# Antibody Fv variants against a Capnocytophaga DUF721 domain-containing protein

The target was a DUF721 domain-containing protein from Capnocytophaga: MSRYNDEISLKEIISELFSQYNLNYGIDKIRTREAWVEIAGTGIVKYTDNVRLQGEKLFITLNNAALKENLSFRKSELAQLINDYLQKEVVKEIIFL

The starting Fv, numbered sequentially along each chain, was: VH: QVQLQESGPGLVKPSETLSLTCTVSGFPVSSYFLHWVRQAPGKGLEWLGVIYYDGSTDYNTPFTSRLTISVDTSKNQFSLKLSSVTAADTAVYYCARDMLMVDEHWGQGTLVTVSS VL: EIVLTQSPDFQSVTPKEKVTITCRASQSVGLNLHWYQQKPDQSPKLLIKHIRFLDSGIPSRFSGSGSGTDFTLTINSLEAEDAATYYCQQTLTVPHTFGQGTKLEIK

Modelled complex:
């Protein structure tokens, strides 16, 4: 009885950890998009078509070539600002599309 | 060498239009957000407005009917026109270049006095 | 419109002392809170961007902190050259707004 219960309990613990991991990543996706809005401000947001977190890479689609070029020089600063807003190391690399 | 330099008349009569030009070097005006800020003598800084890459603008609320900011890419300049001025518009006027919503480079400023 | 209120309006300080200037926003400004220094008859100069990041060439005695609506500029060991007026600015939304300024003088 205890061995079968231990196996079920271990499966339940692993499933709970996996579910919590997926929930936290989903929250990180939402909060990272919010961070971009709060960091960039309304002026840059009007040129932003999409913000997508995939793994530890943040993809930002900008509809202006000059803005894309200018912000590309500040990728490290932007990643630090986003992670500061999140109070968590979520973004390791920013890619402008 | 990023530089911004304001120019225009230092004296403007009441009810007339104040017109200033910011001449920039070291970057194209079309590649940055560009701002005007003013400071009345002995007072604090007052943001006037911004012009974006596509020529669209945002102005501070009290100025929406009187202020025009425009860009001339062929001369690498942007300008300010403020109509119907009064003595309350006497100030030092600064142009500034924005990067990541921060005014990193400022002109030296030019004093404009509104007086009869 | 987001109003920024600085404190104090004026402070007379002794060299080598620590100076603290506060900026309170009428609503959250995210990370778009910046600090400028202005000496008499000069343009404003950017000191700190996005709450805590020193601009290039700014001495390390300057630091920024805060979150939400409450922000602080600190000068850890005041130098005579730091006598100036200091402004906070928010750039999250238009109109961009400045605090009313804090004037520092040397005793």
């Amino acid at each position: 009885m205890s061995r079968y219960n231990d196996e079920i309990s271990l499966k339940e613990i692993i499933s709970e950890l996996f579910s919590q991991y997926n929930l936290n990543y989903g929250i990180d996706k939402i909060r990272t998009r919010e961070a971009w809005v709060e960091i960039a401000g309304t002026g840059i947001v009007k040129y932003t078509d999409n913000v997508r977190l995939q793994g530890e890479k943040l993809f930002i689609t900008l509809n202006n070539a000059a803005l894309k070029e200018n912000l590309s020089f500040r990728k490290s600063e932007l990643a630090q600002l986003i992670n500061d807003y999140l109070q968590k190391e979520v973004v390791k690399e920013i890619i402008f599309l | 060498q990023v530089q911004l330099q304001e120019s225009g008349p230092g004296l403007v009569k009441p009810s007339e239009t104040l017109s200033l030009t910011c001449t920039v070097s070291g970057f194209p005006v079309s590649s940055y957000f560009l701002h005007w800020v003013r400071q009345a003598p002995g007072k604090g800084l007052e943001w006037l407005g911004v012009i974006y890459y596509d020529g669209s603008t945002d102005y501070n609320t009290p100025f929406t009917s009187r202020l025009t900011i425009s860009v001339d890419t062929s001369k690498n300049q942007f300008s300010l026109k403020l109509s119907s001025v009064t003595a309350a518009d006497t100030a030092v006027y600064y142009c500034a270049r924005d990067m990541l919503m921060v005014d990193e480079h400022w002109g030296q400023g030019t004093l404009v006095t509104v007086s009869s | 419109e987001i109003v920024l209120t600085q404190s104090p309006d004026f402070q007379s300080v002794t060299p080598k002392e620590k100076v603290t200037i506060t900026c309170r926003a009428s609503q959250s400004v995210g990370l778009n809170l910046h600090w400028y220094q202005q000496k008499p008859d000069q343009s404003p100069k950017l000191l700190i961007k996005h709450i805590r990041f020193l601009d290039s060439g700014i001495p390390s005695r300057f630091s920024g902190s805060g979150s939400g609506t409450d922000f602080t500029l600190t000068i850890n060991s005041l130098e005579a050259e730091d006598a100036a007026t200091y402004y906070c600015q928010q750039t999250l939304t238009v109109p961009h707004t400045f605090g009313q300024g804090t004037k520092l003088e040397i005793k």

All structures and binding effects described here were computed, and none was measured experimentally.

## VH M99F

With VH M99F, the complex was predicted to form more readily. Methionine had rested against target N70, whereas phenylalanine reached target L71, R74 and L78. The ring probably suited this patch of leucines and the aliphatic stem of the arginine. This design became the incumbent.

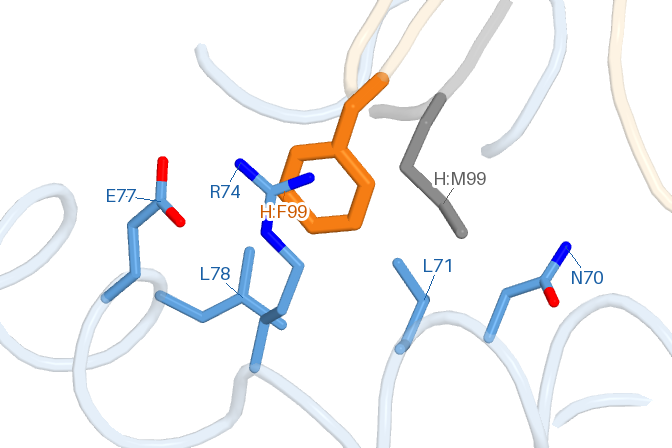
VH M99F, with the old side chain in gray, the new one in orange and target N70, L71, R74, E77 and L78 in blue. Throughout, dashed lines are the polar contacts of just the one model drawn; the discussion ignores those that don't recur across predictions.

## VL N32S

Next to the incumbent, the VL N32S design was predicted to bind better. Serine kept the hydrogen bond to the backbone of target E38 and added a main-chain bond to the same residue. The shorter side chain may have let the backbones approach more closely. The mutation was carried forward.

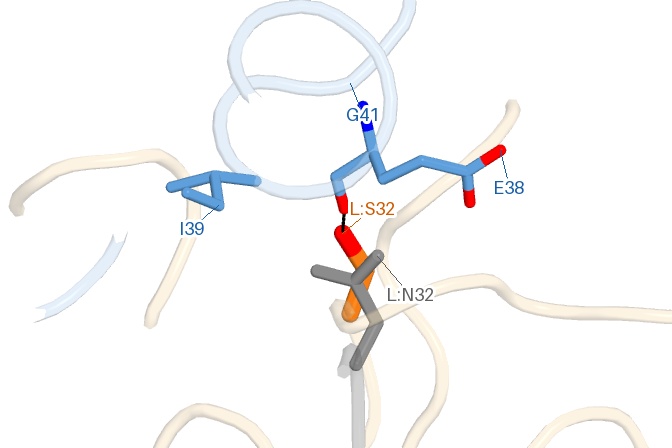
VL N32S with target E38, I39 and G41.

## VH Y52K

With the incumbent as the baseline, VH Y52K sharply lowered predicted affinity. Tyrosine had covered target G43, K46 and Y47. Lysine still met Y47 but placed a positive charge beside K46, which lost its salt bridge to VH D58. Repulsion and reduced packing were the likely causes, and the mutation was dropped.

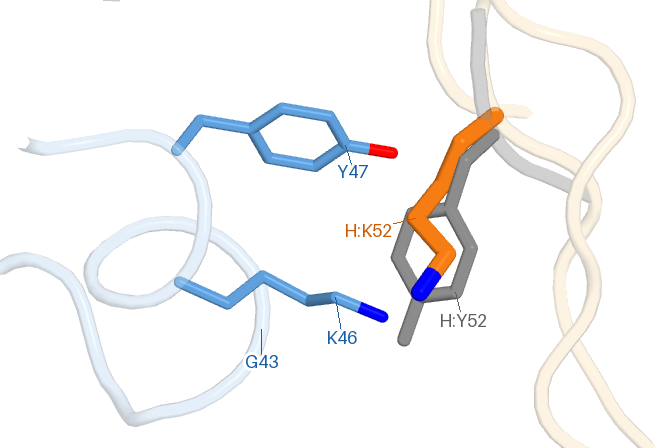
VH Y52K with target G43, K46 and Y47.

## VL H50W

With VL H50W, modelled binding weakened. Like histidine, tryptophan lay against target I39 and L81 and hydrogen-bonded to the I39 backbone. Nearby, VL F53 lost contact with target Q80, but packing was gained elsewhere, so the contacts offered no clear explanation. Histidine was retained.

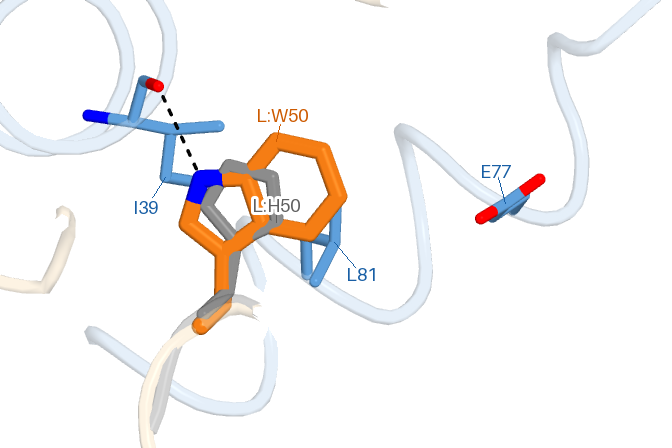
VL H50W with target I39, E77 and L81.

## VH Y53L

After VH Y53L, the complex was expected to form less readily. Tyrosine had contacted target N64, A66 and L67; leucine gave up A66 and gained a hydrogen bond from its backbone to target Y47. VH D54 also stopped packing against Y47, and VH L100 against target L71. These wider shifts may have outweighed the gains, and the incumbent stood.

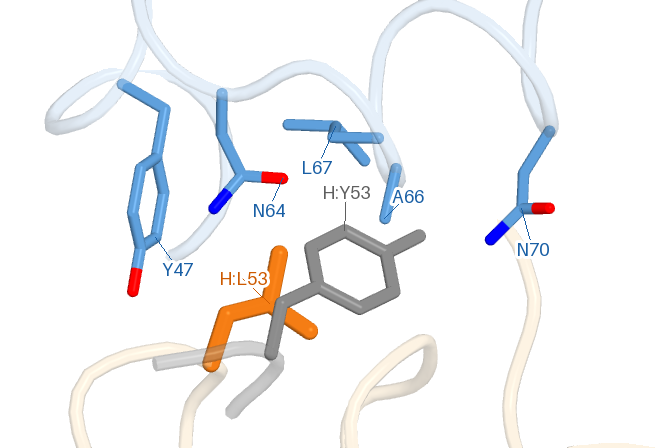
VH Y53L with target Y47, N64, A66, L67 and N70.

## VL H50D and VL L92S

The design combining VL H50D and VL L92S was predicted to bind far worse than the incumbent. Aspartate kept neither histidine's packing against target I39 and L81 nor its bond to the I39 backbone. Serine only grazed target T42, whereas leucine had bonded to it through the main chain and leaned on target E38. Either loss could have been responsible, and neither mutation was kept.

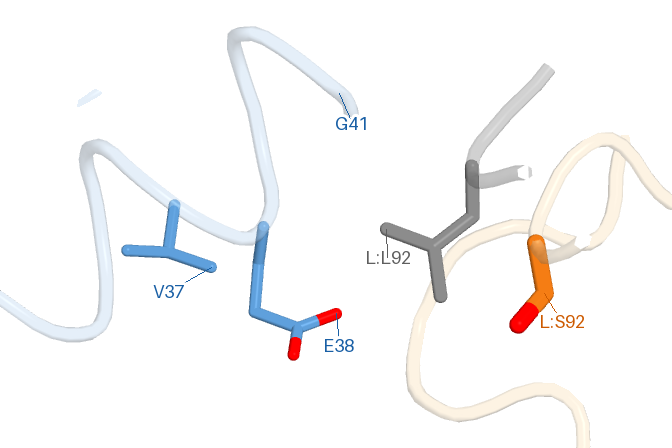
VL L92S with target V37, E38 and G41.

## VH Y53P

VH Y53P kept computed affinity near the incumbent's level. Proline held on to target A66 but gave up N64 and L67, which suggested that the tyrosine's broader packing brought little net benefit. The incumbent was unchanged.

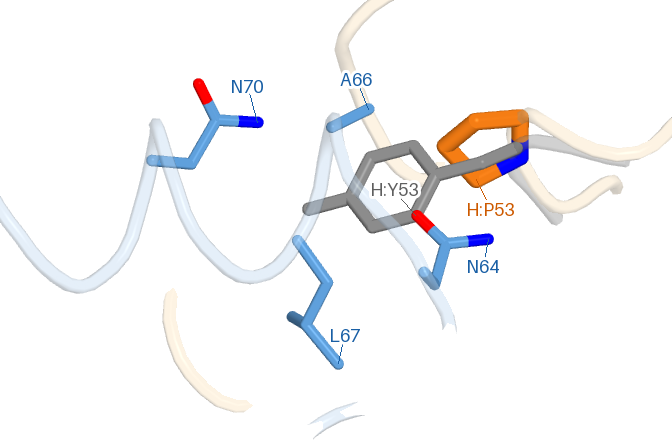
VH Y53P with target N64, A66, L67 and N70.

## VH Y53P and VH F99D

With VH Y53P and VH F99D, predicted binding weakened greatly. Proline only skimmed target Y47 and N64. Aspartate exchanged the ring's packing against target L71 and R74 for a salt bridge to R74, and VL H50 lost its hold on target I39. Since Y53P alone had been neutral, F99D was the likely cause, a charge pair apparently being a poor substitute for nonpolar packing here. The pair was discarded.

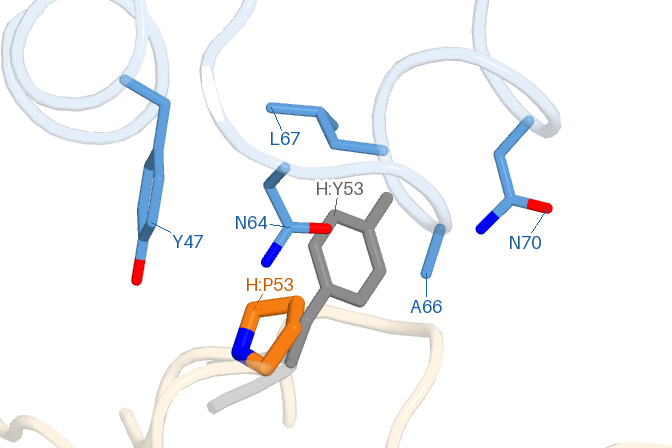
VH Y53P with target Y47, N64, A66, L67 and N70.

## VH F99Q and VL L31F

When the Fv carried VH F99Q and VL L31F, its complex was predicted to form less readily. Glutamine stayed against target R74 but lost L71. The VL phenylalanine preserved leucine's contacts with target E38, I39 and Y85 and added D84. Losing the VH 99 ring was a plausible cost, although the mutations were not tested separately. Neither was adopted.

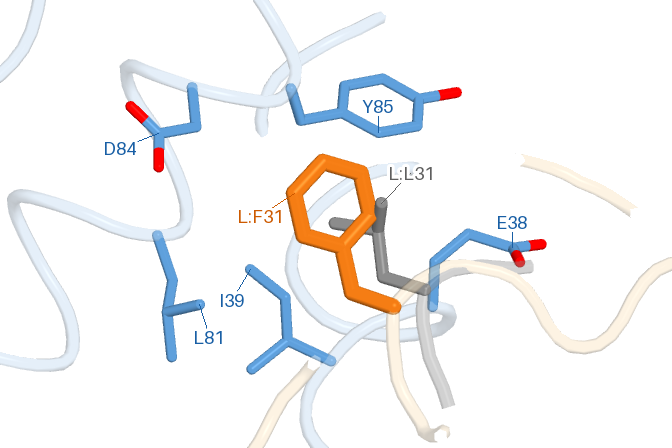
VL L31F with target E38, I39, L81, D84 and Y85.

## VH D54K

The VH D54K design was modelled to bind about as well as the incumbent. Aspartate had packed against and hydrogen-bonded to target Y47, while lysine found no stable partner. New contacts from VH Y53 to target Y47 and the L67 backbone may have compensated. Aspartate stayed in place.

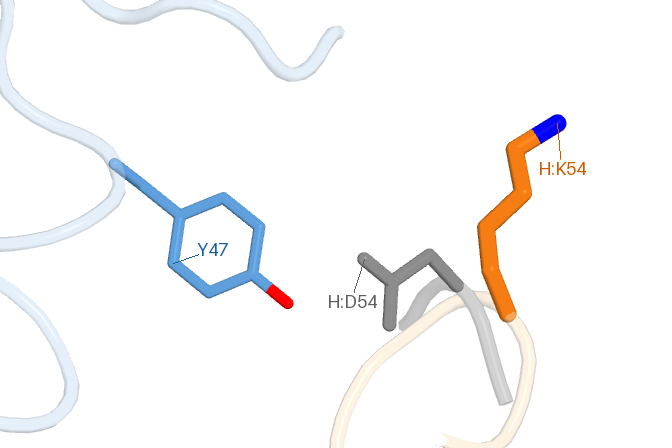
VH D54K with target Y47.

## VH S30Y and VH Y32L

Together, VH S30Y and VH Y32L left predicted affinity near baseline. VH 30 only brushed target A66 as either serine or tyrosine, and leucine at VH 32 lost the packing against target N70. Both side chains appeared peripheral, and the incumbent was retained.

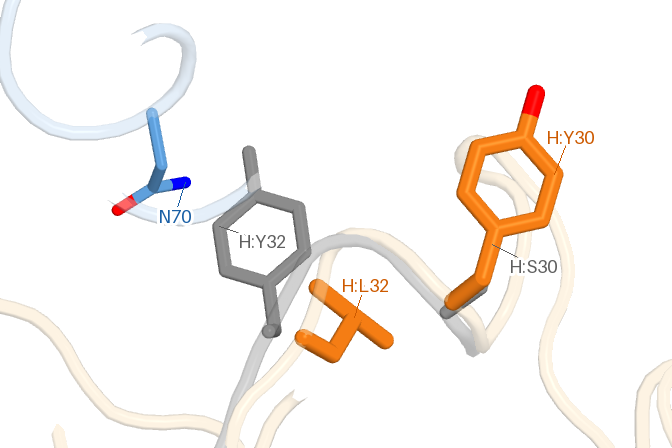
VH S30Y and VH Y32L with target N70.

## VH Y53P and VL L31Q

With VH Y53P and VL L31Q, computed binding improved. Proline again rested on target A66 alone. Glutamine preserved leucine's main-chain bond to target E38 and its packing against I39 and Y85, and also lay against E38. As Y53P alone had been neutral, the gain probably came from L31Q, whose long side chain and polar tip may have suited this partly charged surface. This design became the incumbent.

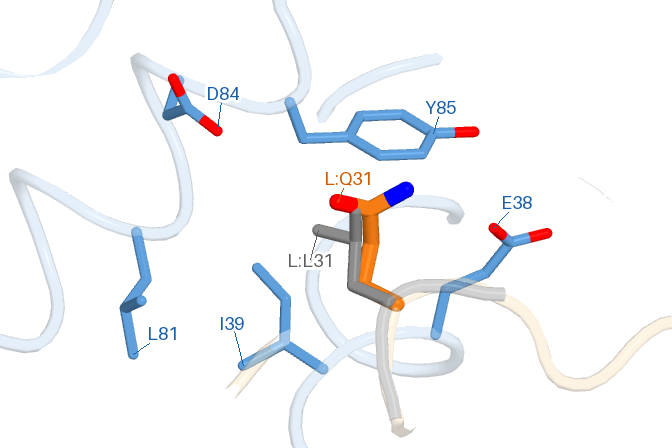
VL L31Q with target E38, I39, L81, D84 and Y85.

## VH Y52F

After VH Y52F, the complex was expected to form about as readily as before. Phenylalanine kept contact with target Y47 but lost G43 and K46. Set beside Y52K, this suggested that an uncharged ring mattered more than the hydroxyl. Tyrosine was retained.

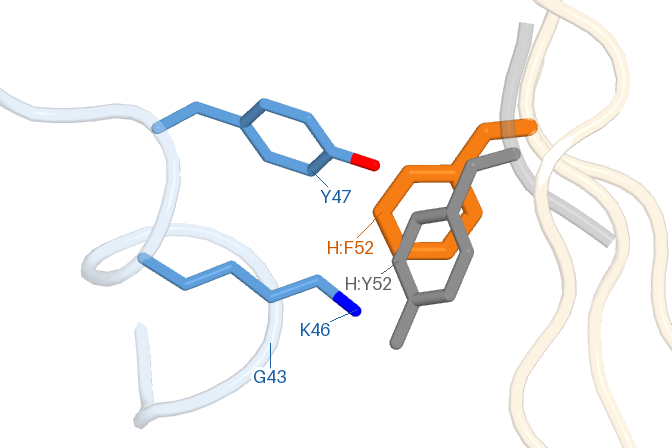
VH Y52F with target G43, K46 and Y47.

## VL F53G

Compared with the incumbent, the VL F53G design was predicted to bind worse. The ring had spanned target Q80, L81 and D84, and glycine left no lasting contact. The salt bridge from VL R52 to target D84 also disappeared, so the ring may have both covered the helix and positioned its neighbor. The mutation was dropped.

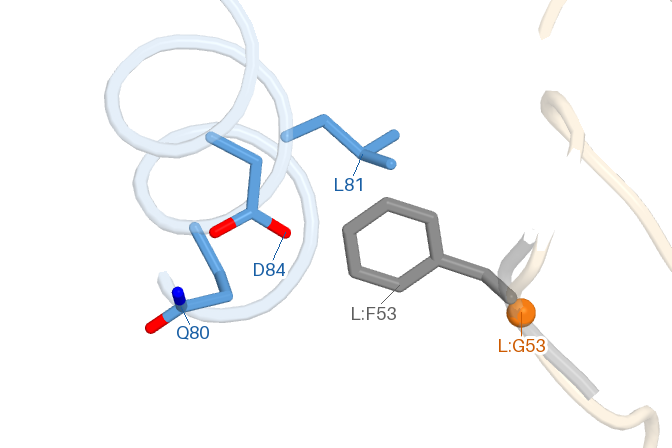
VL F53G with target Q80, L81 and D84.

## VL L92H

Relative to the incumbent, VL L92H lowered modelled affinity. Histidine reproduced leucine's packing against target E38 and its main-chain bonding to T42. However, VL S32 lost its main-chain bond to target E38, and VL H50 its bond to target I39, so the cost may have been indirect. Leucine was kept.

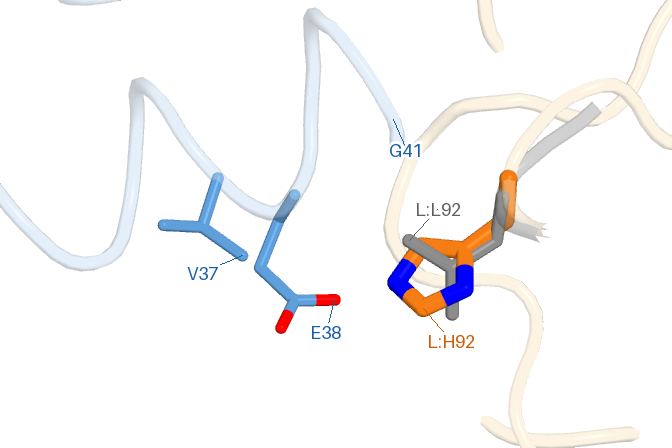
VL L92H with target V37, E38 and G41.

## VH P53N

With VH P53N, predicted binding improved. Asparagine traded proline's contact with target A66 for a hydrogen bond to target N64. Tyrosine, leucine and proline had not made this bond, so a matched polar partner seemed more useful here than bulk. The mutation was carried forward.

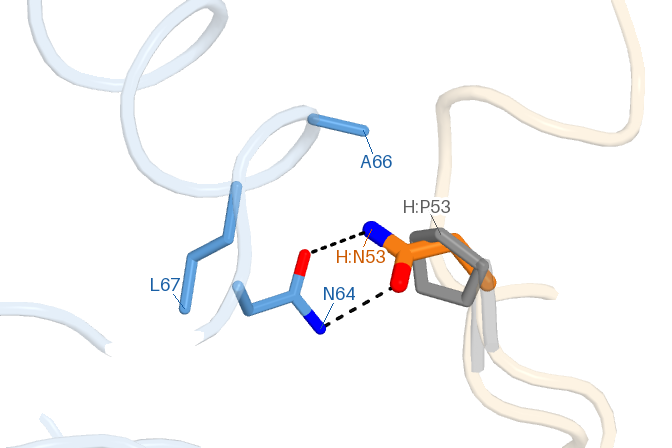
VH P53N with target N64, A66 and L67.

## VH Y32T

When the Fv carried VH Y32T, its complex was predicted to form about as readily. Threonine scarcely reached target N70, where tyrosine had rested, and the VH S31 backbone lost its bond to that residue. As with the design containing Y32L, contact with N70 appeared dispensable. The incumbent stood.

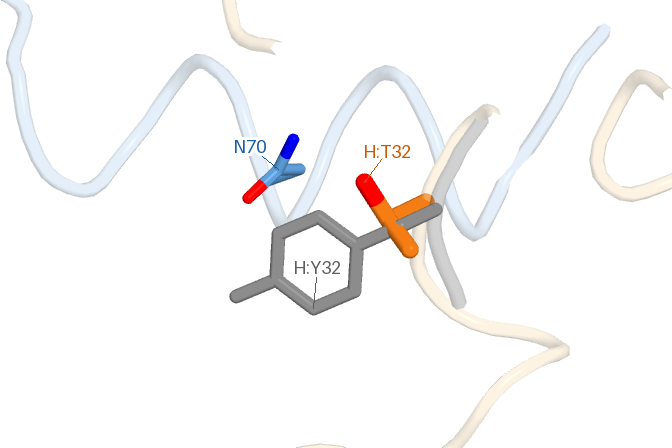
VH Y32T with target N70.

## VL V29L and VL R52Y

The design with VL V29L and VL R52Y was computed to bind worse than the incumbent. VL 29 stayed at the fringe of target E38, while tyrosine kept arginine's packing against target D84 without the salt bridge. VL Q31 and S32 also lost their main-chain bonds to E38. Either mutation could have contributed, and both were discarded.

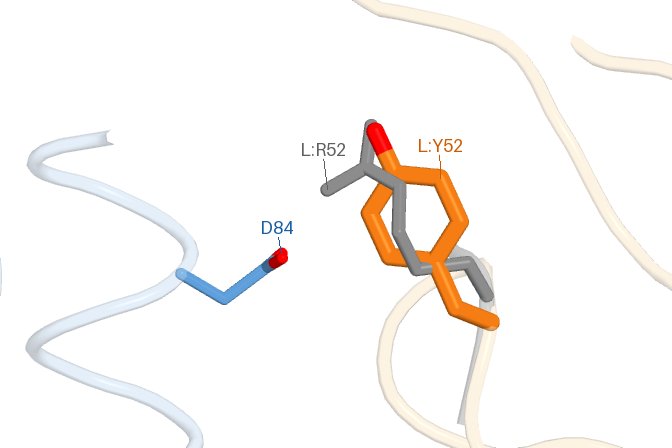
VL R52Y with target D84.

## Final design and target preferences

The best design carried VH Y53N, VH M99F, VL L31Q and VL N32S and was predicted to bind far better than the start, with a confidently modelled interface: VH: QVQLQESGPGLVKPSETLSLTCTVSGFPVSSYFLHWVRQAPGKGLEWLGVIYNDGSTDYNTPFTSRLTISVDTSKNQFSLKLSSVTAADTAVYYCARDFLMVDEHWGQGTLVTVSS VL: EIVLTQSPDFQSVTPKEKVTITCRASQSVGQSLHWYQQKPDQSPKLLIKHIRFLDSGIPSRFSGSGSGTDFTLTINSLEAEDAATYYCQQTLTVPHTFGQGTKLEIK

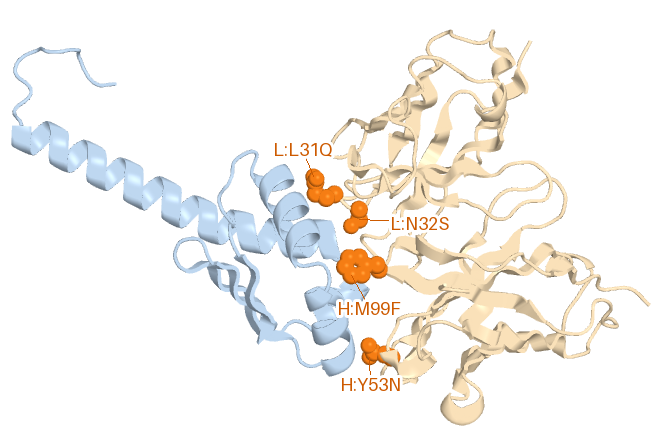
The final complex, with the target in pale blue, the Fv in pale orange and side chains differing from the start as orange spheres.

In VH, the predictions favored phenylalanine at 99 against target L71 and R74, an uncharged aromatic ring at 52 against target Y47, and asparagine at 53 to hydrogen-bond with target N64. VH 30, 32 and 54 tolerated the substitutions tried.

In VL, they favored glutamine at 31 and a small serine at 32 along target E38 and I39, histidine at 50 against target I39 and L81, and phenylalanine at 53 over target Q80, L81 and D84. Leucine was preferred at VL 92, beside target E38 and T42. Arginine at VL 52 probably helped by pairing with target D84, although it was never changed alone.

The changes to avoid, on these predictions, were a positive charge at VH 52 beside target K46, leucine at VH 53, tryptophan at VL 50, histidine at VL 92, and removal of the rings at VH 99 or VL 53.